A binder for this site has to satisfy mixed chemistry: short strands and loops place nonpolar valines and a leucine beside charged glutamates and lysines. The target is the Hypervirulence associated protein TUDOR domain-containing protein, and the binder is a nanobody.

Target sequence: MSEPLEVGDRVSWNTPQGRTRGEVVAEKTRDFTHDGQKFTASQEEPAYLVQSEKSGATAAHQRSALRKLPHGGA

Starting nanobody: QVQLVESGGGMVQPGGSLRLSCAASGFTFSLASMSWVRRAPGKGPEWVSTILAYSGYINYADSVKGRFTISRDNAKNTLYLQMNSLKPEDTALYYCAAFDVLNEEHHWGQGTQVTVSS

Co-folded model of the target and the binder:
Amino acid sequence: MSEPLEVGDRVSWNTPQGRTRGEVVAEKTRDFTHDGQKFTASQEEPAYLVQSEKSGATAAHQRSALRKLPHGGA
Amino acid sequence: QVQLVESGGGMVQPGGSLRLSCAASGFTFSLASMSWVRRAPGKGPEWVSTILAYSGYINYADSVKGRFTISRDNAKNTLYLQMNSLKPEDTALYYCAAFDVLNEEHHWGQGTQVTVSS
């Protein structure tokens, strides 16, 4: 089972351009708006804002779309 | 009011060095992921480097790796880019960019011109 994420955790996820890495910048446990779009979230099914380390782009993903990376070292 | 103000650009010969600064205000700088992006004449934006807000992880575009160093001073609300071994291909308008985590907003500066020419 996937372990919980915290703000500052490094993560990876898939994009149309390939697998990308970055960090969690926010946890959302209630419905929210990001870039003018509405997203659903709950404490049982939280969403996360993540930021790409290569592009600086931000995106919203459920936990299942994110893989937590080890702390330290690259 | 959010401001990002770049400085330190100029004209330099190939092989030279420049240090860019970006002074930030109007948001919590220590909780922002910071990037440098450049736009060469007639070209679209090219990402140069990023330093992430929480992990502090740093990455560079392949074209600048080993020559450029990004850094930040959270006490001074300032982002830096040390550029060494400059090439004519580095000629561009260099922008400071921020992702302000608390407000979940992107902010951009106006850019500072770097020209590498004999």
């Amino acid at each position: 089972m996937s372990e919980p994420l915290e703000v500052g955790d490094r993560v990876s996820w898939n994009t149309p351009q390939g697998r990308t890495r970055g960090e969690v910048v926010a946890e959302k446990t209630r419905d929210f708006t990001h870039d003018g779009q509405k997203f659903t979230a709950s404490q049982e099914e939280p969403a996360y804002l993540v930021q790409s380390e290569k592009s600086g782009a931000t995106a919203a993903h459920q936990r299942s779309a994110l893989r937590k990376l080890p702390h330290g070292g690259a | 009011q959010v401001q990002l103000v770049e400085s330190g650009g100029g004209m330099v010969q190939p092989g030279g060095s420049l240090r860019l600064s970006c002074a930030a205000s109007g948001f919590t700088f220590s909780l922002a992921s910071m990037s440098w992006v450049r736009r060469a004449p007639g070209k679209g934006p090219e990402w140069v480097s990023t330093i992430l807000a929480y992990s502090g992880y740093i990455n560079y575009a392949d074209s600048v790796k080993g020559r450029f160093t990004i850094s930040r001073d959270n006490a001074k609300n300032t982002l830096y880019l040390q550029m060494n071994s400059l090439k004519p291909e580095d000629t561009a308008l260099y922008y400071c960019a921020a992702f302000d985590v608390l407000n979940e907003e992107h902010h951009w500066g106006q850019g500072t011109q770097v020209t590498v020419s004999s």

Every structure and outcome here is computed, with no affinity measurement behind it. Numbering runs sequentially along each chain rather than by an antibody scheme. All swaps are in the binder, and each variant is built from and compared with the reference, the best design so far.

Binder N59 in CDR2 grazes target E53 and K54, and H106 in CDR3 grazes target G56 and T58. Is N59R + H106Q worth keeping?

Result: No, predicted binding declines. The variant has no reliable bound structure, so contacts cannot explain the loss.

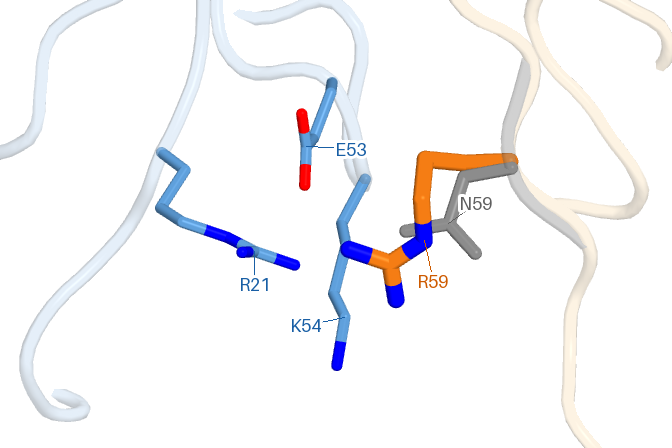
N59R overlaid on the reference pose near target E53 and K54, with the old side chain gray, the new one orange and target residues blue. Throughout, dashed lines are the polar contacts of just the one model drawn; only those that persist from model to model count as bonds in the text.

In CDR2, S55 hydrogen-bonds to target E23, and both S55 and Y57 rest against target R10. Would ordering S55K + Y57N give a better binder?

Result: No, a worse one is predicted, and its placement is uncertain. Lysine may be unwelcome beside the positive target R10.

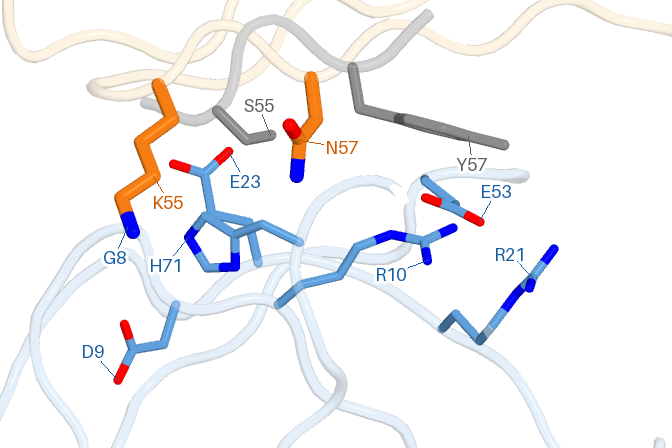
S55K + Y57N near target R10, E23 and E53.

S33 in CDR1 hydrogen-bonds to target Q51, as S55 does to target E23. Does S33D + S55T bring stronger binding?

Result: No, modelled binding weakens greatly. No dependable pose emerges, but a carboxylate at 33 may be costly to bury.

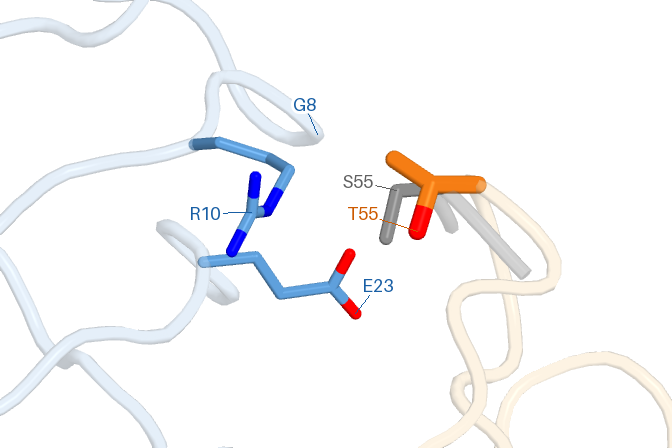
S55T overlaid on the reference pose near target G8, R10 and E23.

Y54 in CDR2 lies against target V7, G8, E23 and V25, and Y57 against target R10 and E53. Would Y54F + Y57T make binding worse or better?

Result: Better, by prediction, and this variant becomes the reference. F54 keeps tyrosine's contacts, suggesting that the hydroxyl is dispensable on this largely nonpolar patch. T57 leaves target R10 but still meets target E53, against which binder N59 now settles. Neither swap can be credited alone.

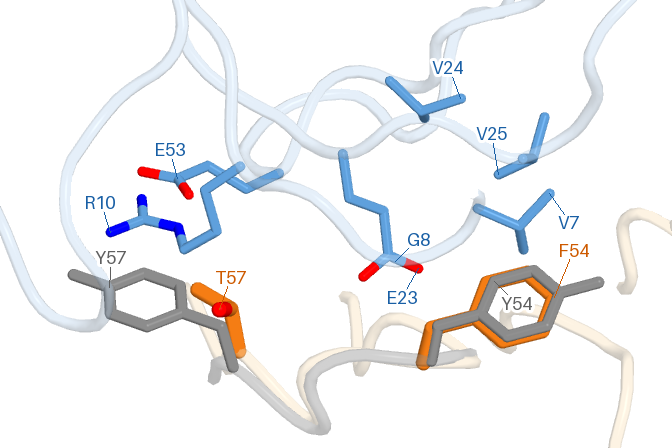
Y54F + Y57T near target V7, R10, E23, V25 and E53.

S33 bonds to target Q51, while F54 covers target V7 and V25. Is S33E + F54R worth adopting?

Result: No, predicted binding falls steeply, leaving no trustworthy pose. Both swaps probably put charge where water is scarce.

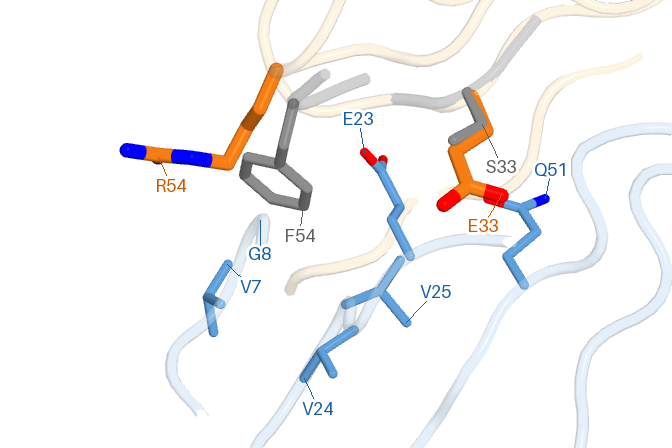
S33E + F54R overlaid on the reference pose near target V7, V25 and Q51.

L52 in CDR2 sits against target G22, E23, Q51 and E53, next to the patch under F54. Would L52F + F54A give a better binder?

Result: No, a worse one is expected. F52 loses target G22, and A54 reaches only target V7. Binder W47 and A53 lose their hydrogen bonds to target K54 and E23, respectively. Despite small gains elsewhere, the redistributed bulk seems to unseat the loop.

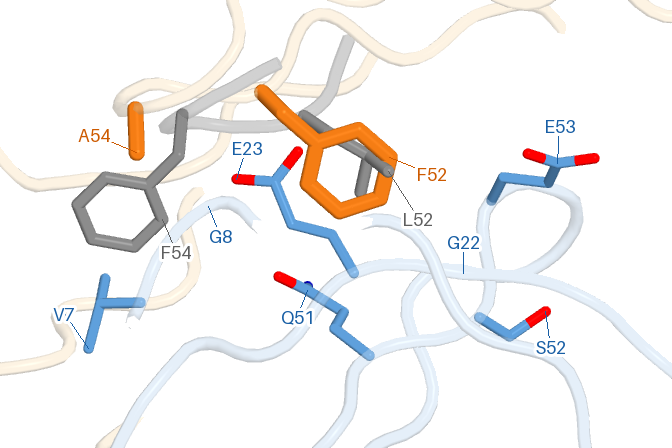
L52F + F54A near target V7, E23, Q51 and E53.

L52 and F54 both touch target E23. Does L52K + F54H strengthen binding?

Result: No, computed binding is far weaker, with no clear docking position. Despite the nearby glutamates, these positions appear to prefer nonpolar side chains.

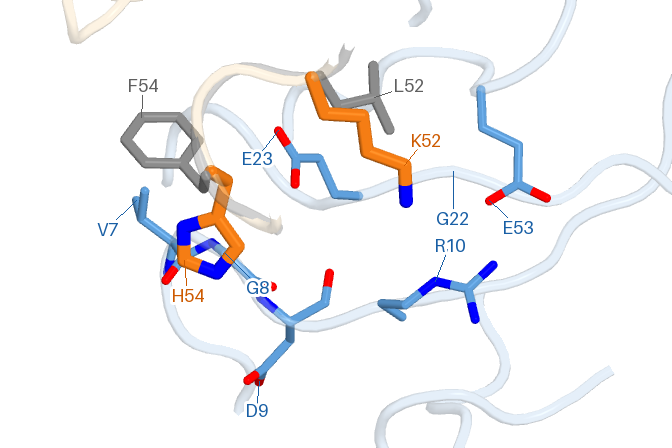
L52K + F54H overlaid on the reference pose near target V7, E23 and E53.

T57 touches target E53, and N59 touches target E53 and K54. Would T57V + N59W help or hurt?

Result: It is predicted to hurt. The new contacts are uncertain, but greasier side chains may suit this charged loop poorly.

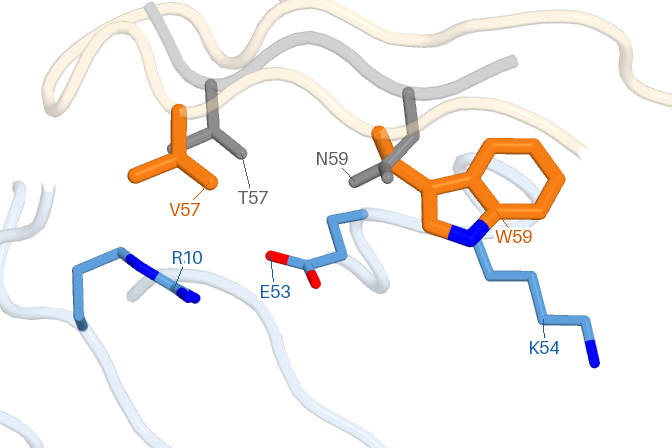
T57V + N59W near target R10, E53 and K54.

In CDR3, F99 meets target Q51 and T58, while E104 forms a salt bridge with target K28 and touches target L49. Is F99L + E104D worth keeping?

Result: No, modelled binding drops sharply, and the pose is unresolved. Both side chains keep their general character but may be too short to reach their partners.

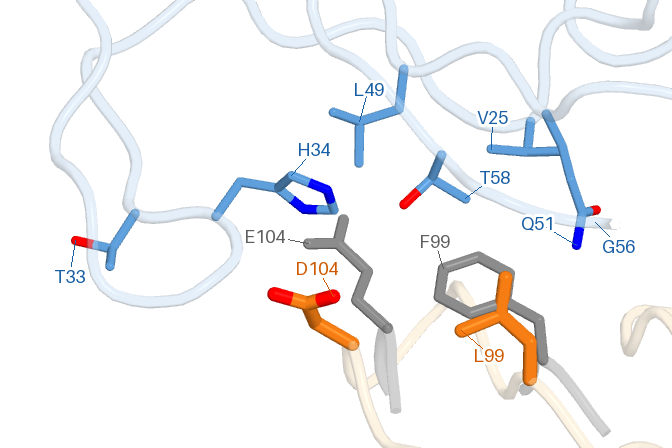
F99L + E104D near target V25, L49, Q51 and T58.

F54 covers target V7 and V25, and F99 lies on target Q51 and T58. Would ordering F54L + F99D give a better binder?

Result: No, a far worse one is predicted, without a credible complex. Removing both rings probably sacrifices broad contact surfaces.

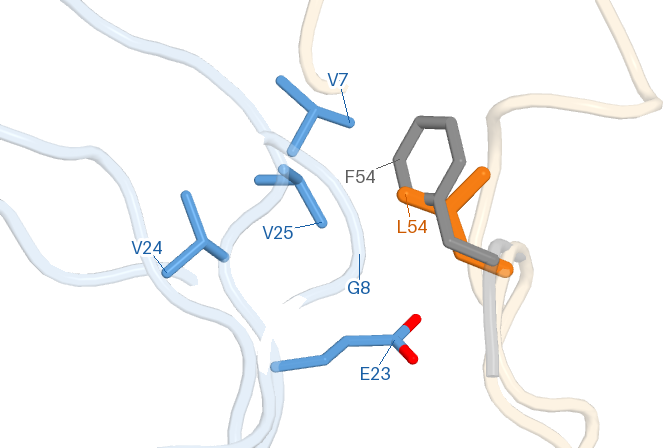
F54L near target V7, G8, E23 and V25.

L52 reaches target G22 and E53, and F54 reaches target V7 and G8. Does L52F + F54G bring stronger binding?

Result: No, predicted binding weakens greatly, and no pose is convincing. Only glycine separates this from the less damaging L52F + F54A, so losing the last side-chain carbon at 54 may cost contact or loosen the loop.

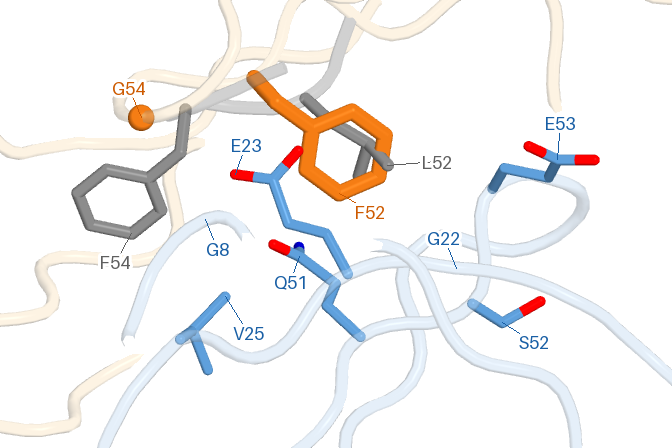
L52F + F54G near target G8, E23, V25 and E53.

N59 lies beside target E53 and K54, and E104 pairs with target K28. Would N59K + E104K make binding worse or better?

Result: Far worse, by prediction. The geometry is uncertain, but reversing the charge at 104 likely turns a salt bridge into repulsion.

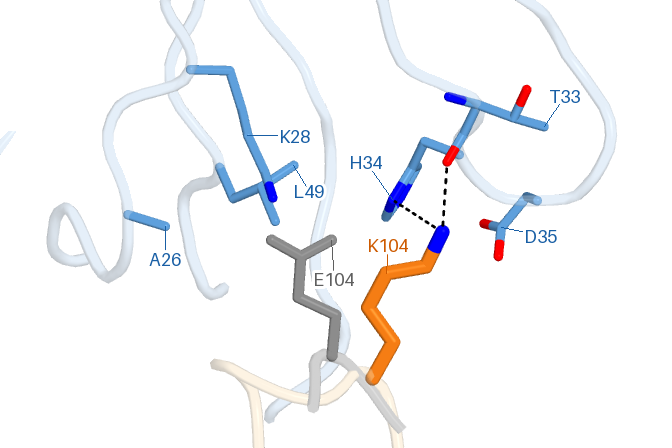
E104K near target K28, D35 and L49.

F99 contacts target Q51 and T58, and its CDR3 neighbor V101 contacts target V25. Is F99Y + V101K worth adopting?

Result: No, computed binding declines severely, with no settled pose. The added hydroxyl and charge may be hard to accommodate near target V25.

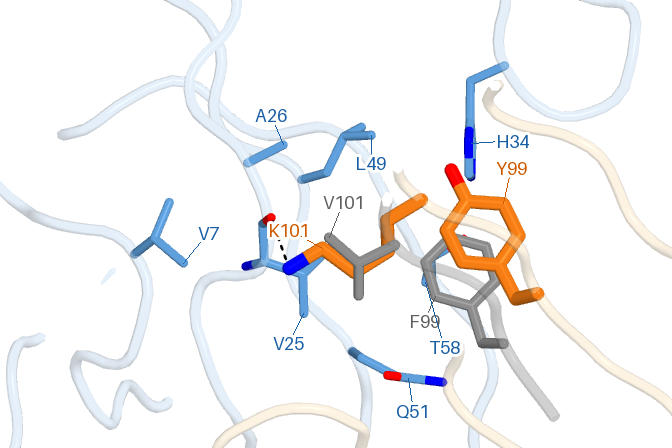
F99Y + V101K near target V25, H34, Q51 and T58.

L52 touches target E23 and E53, and N59 also touches target E53. Would L52E + N59E give a better binder?

Result: No, a much worse one is expected. It cannot be placed reliably, plausibly because the new acids repel the target's glutamates.

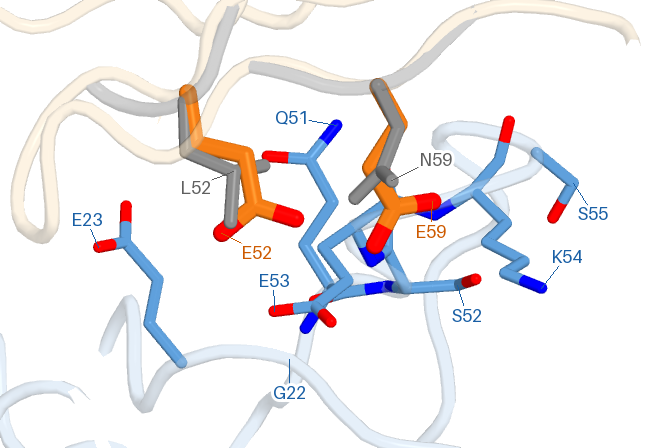
L52E + N59E overlaid on the reference pose near target E23, E53 and K54.

S33 hydrogen-bonds to target Q51, while S55 bonds to target E23 and touches target R10. Does S33G + S55T bring stronger binding?

Result: Yes, much stronger binding is predicted, and this variant becomes the reference. G33 only brushes target Q51. T55 leaves target R10 but keeps the hydrogen bonds to target E23 and now nestles against it. Binder F99 trades target Q51 for V25, while binder T50 and H106 gain contact with target E53 and T58, respectively. T55 fares badly alongside D33 in an earlier variant, so room at 33 may let the binder seat better, though neither swap is tested alone.

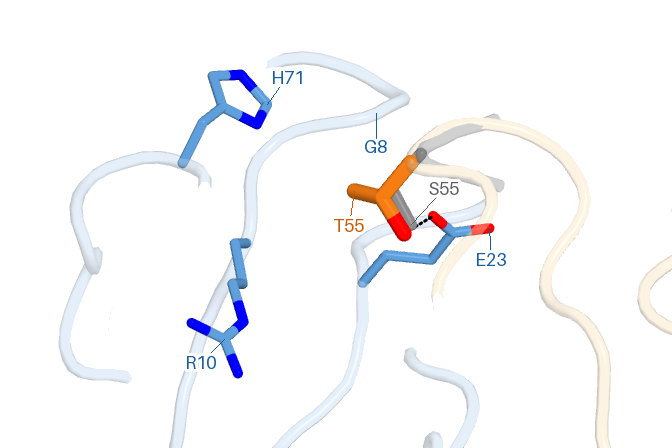
S55T near target G8, R10 and E23.

N59 now hydrogen-bonds to the backbone of target E53, and H106 to target T58. Would N59K + H106L help or hurt?

Result: It hurts modelled binding. K59 merely leans on target E53, and L106 finds no lasting partner. The lost hydrogen bonds are the likely cost.

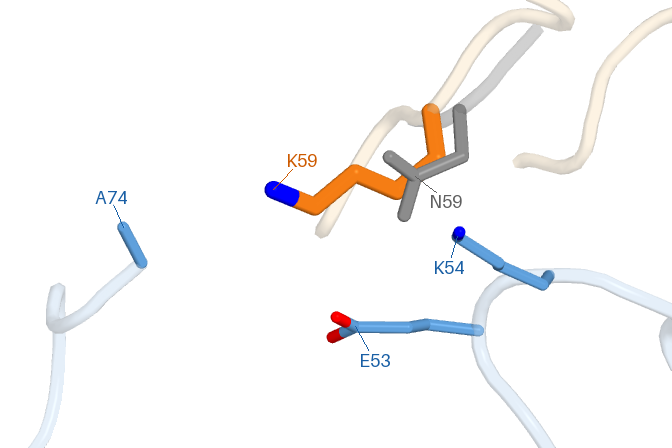
N59K near target E53 and K54.

T50 in CDR2 touches target E53 and bonds to the backbone of target K54, while F99 meets target V25, H34 and T58. Is T50F + F99K worth keeping?

Result: No, predicted binding falls heavily. F50 spreads along target E53 to G56, apparently displacing framework W47, which loses its hold on that loop. K99 retains only target T58.

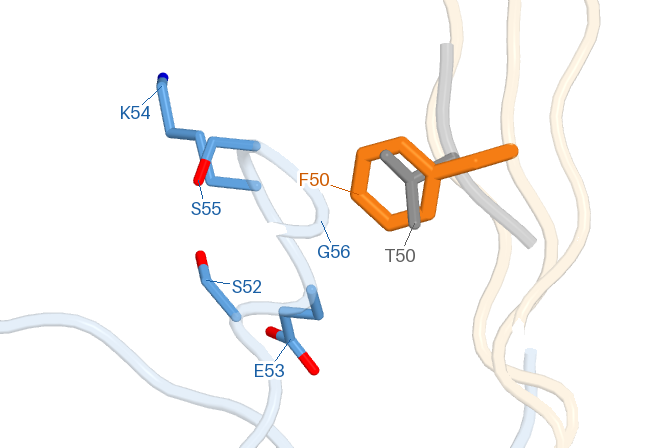
T50F near target E53, K54, S55 and G56.

L52 spans target G22, E23 and Q51 to E53, and E104 pairs with target K28. Would ordering L52S + E104Q give a better binder?

Result: No, a far worse one is predicted. S52 scarcely reaches the target, and Q104 keeps target L49 but offers target K28 only a neutral hydrogen bond. Binder H106 also loses its packing against target T58. Lost bulk and lost charge may both matter.

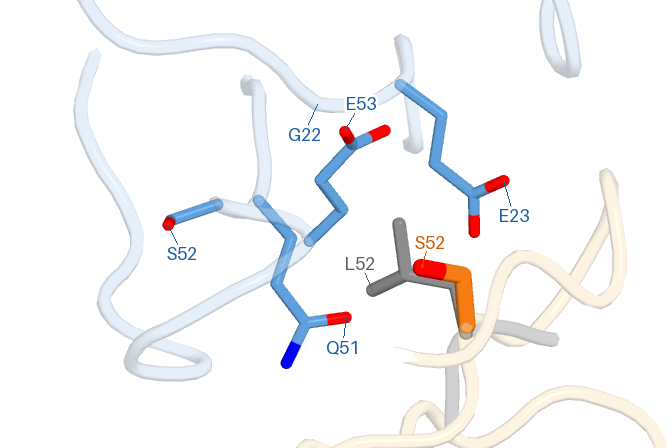
L52S near target G22, E23, Q51 and E53.

The best design overall carries S33G + Y54F + S55T + Y57T. It is predicted to bind far better than the start, with a confidently modelled interface.

Final sequence: QVQLVESGGGMVQPGGSLRLSCAASGFTFSLAGMSWVRRAPGKGPEWVSTILAFTGTINYADSVKGRFTISRDNAKNTLYLQMNSLKPEDTALYYCAAFDVLNEEHHWGQGTQVTVSS

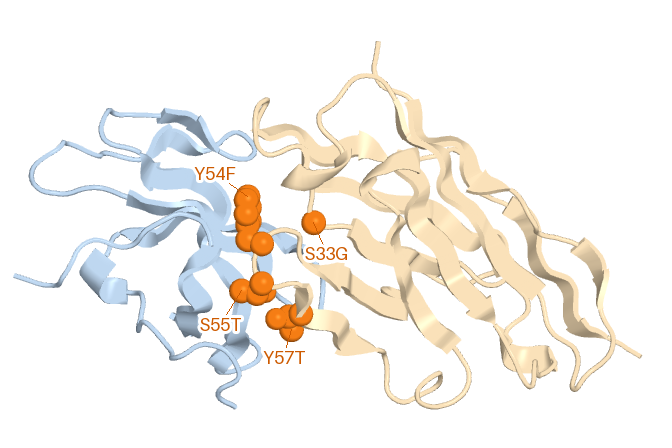
The whole final complex, with the target pale blue, the binder pale orange and side chains that differ from the start as orange spheres.

The predictions favor a CDR2 that combines nonpolar cover with hydrogen bonds. Leucine at 52 spans the target's strands, phenylalanine at 54 covers target V7 and V25, and the backbone of binder residues 53 to 55 joins the T55 hydroxyl in holding target E23. Glycine at 33 and threonine at 57 suit this arrangement, while binder W47, T50 and N59 bond to the backbone of target E53 and K54. In CDR3, they favor phenylalanine at 99 and valine at 101 against target V25, glutamate at 104 for target K28, and histidine at 106 for target T58.

They disfavor charge at binder positions 33, 52, 54, 99 and 101, smaller side chains at 52, 54 and 99, extra bulk at 50 and 59, and disruption of the salt bridge. Because the swaps come in pairs, these single-position preferences remain inferences.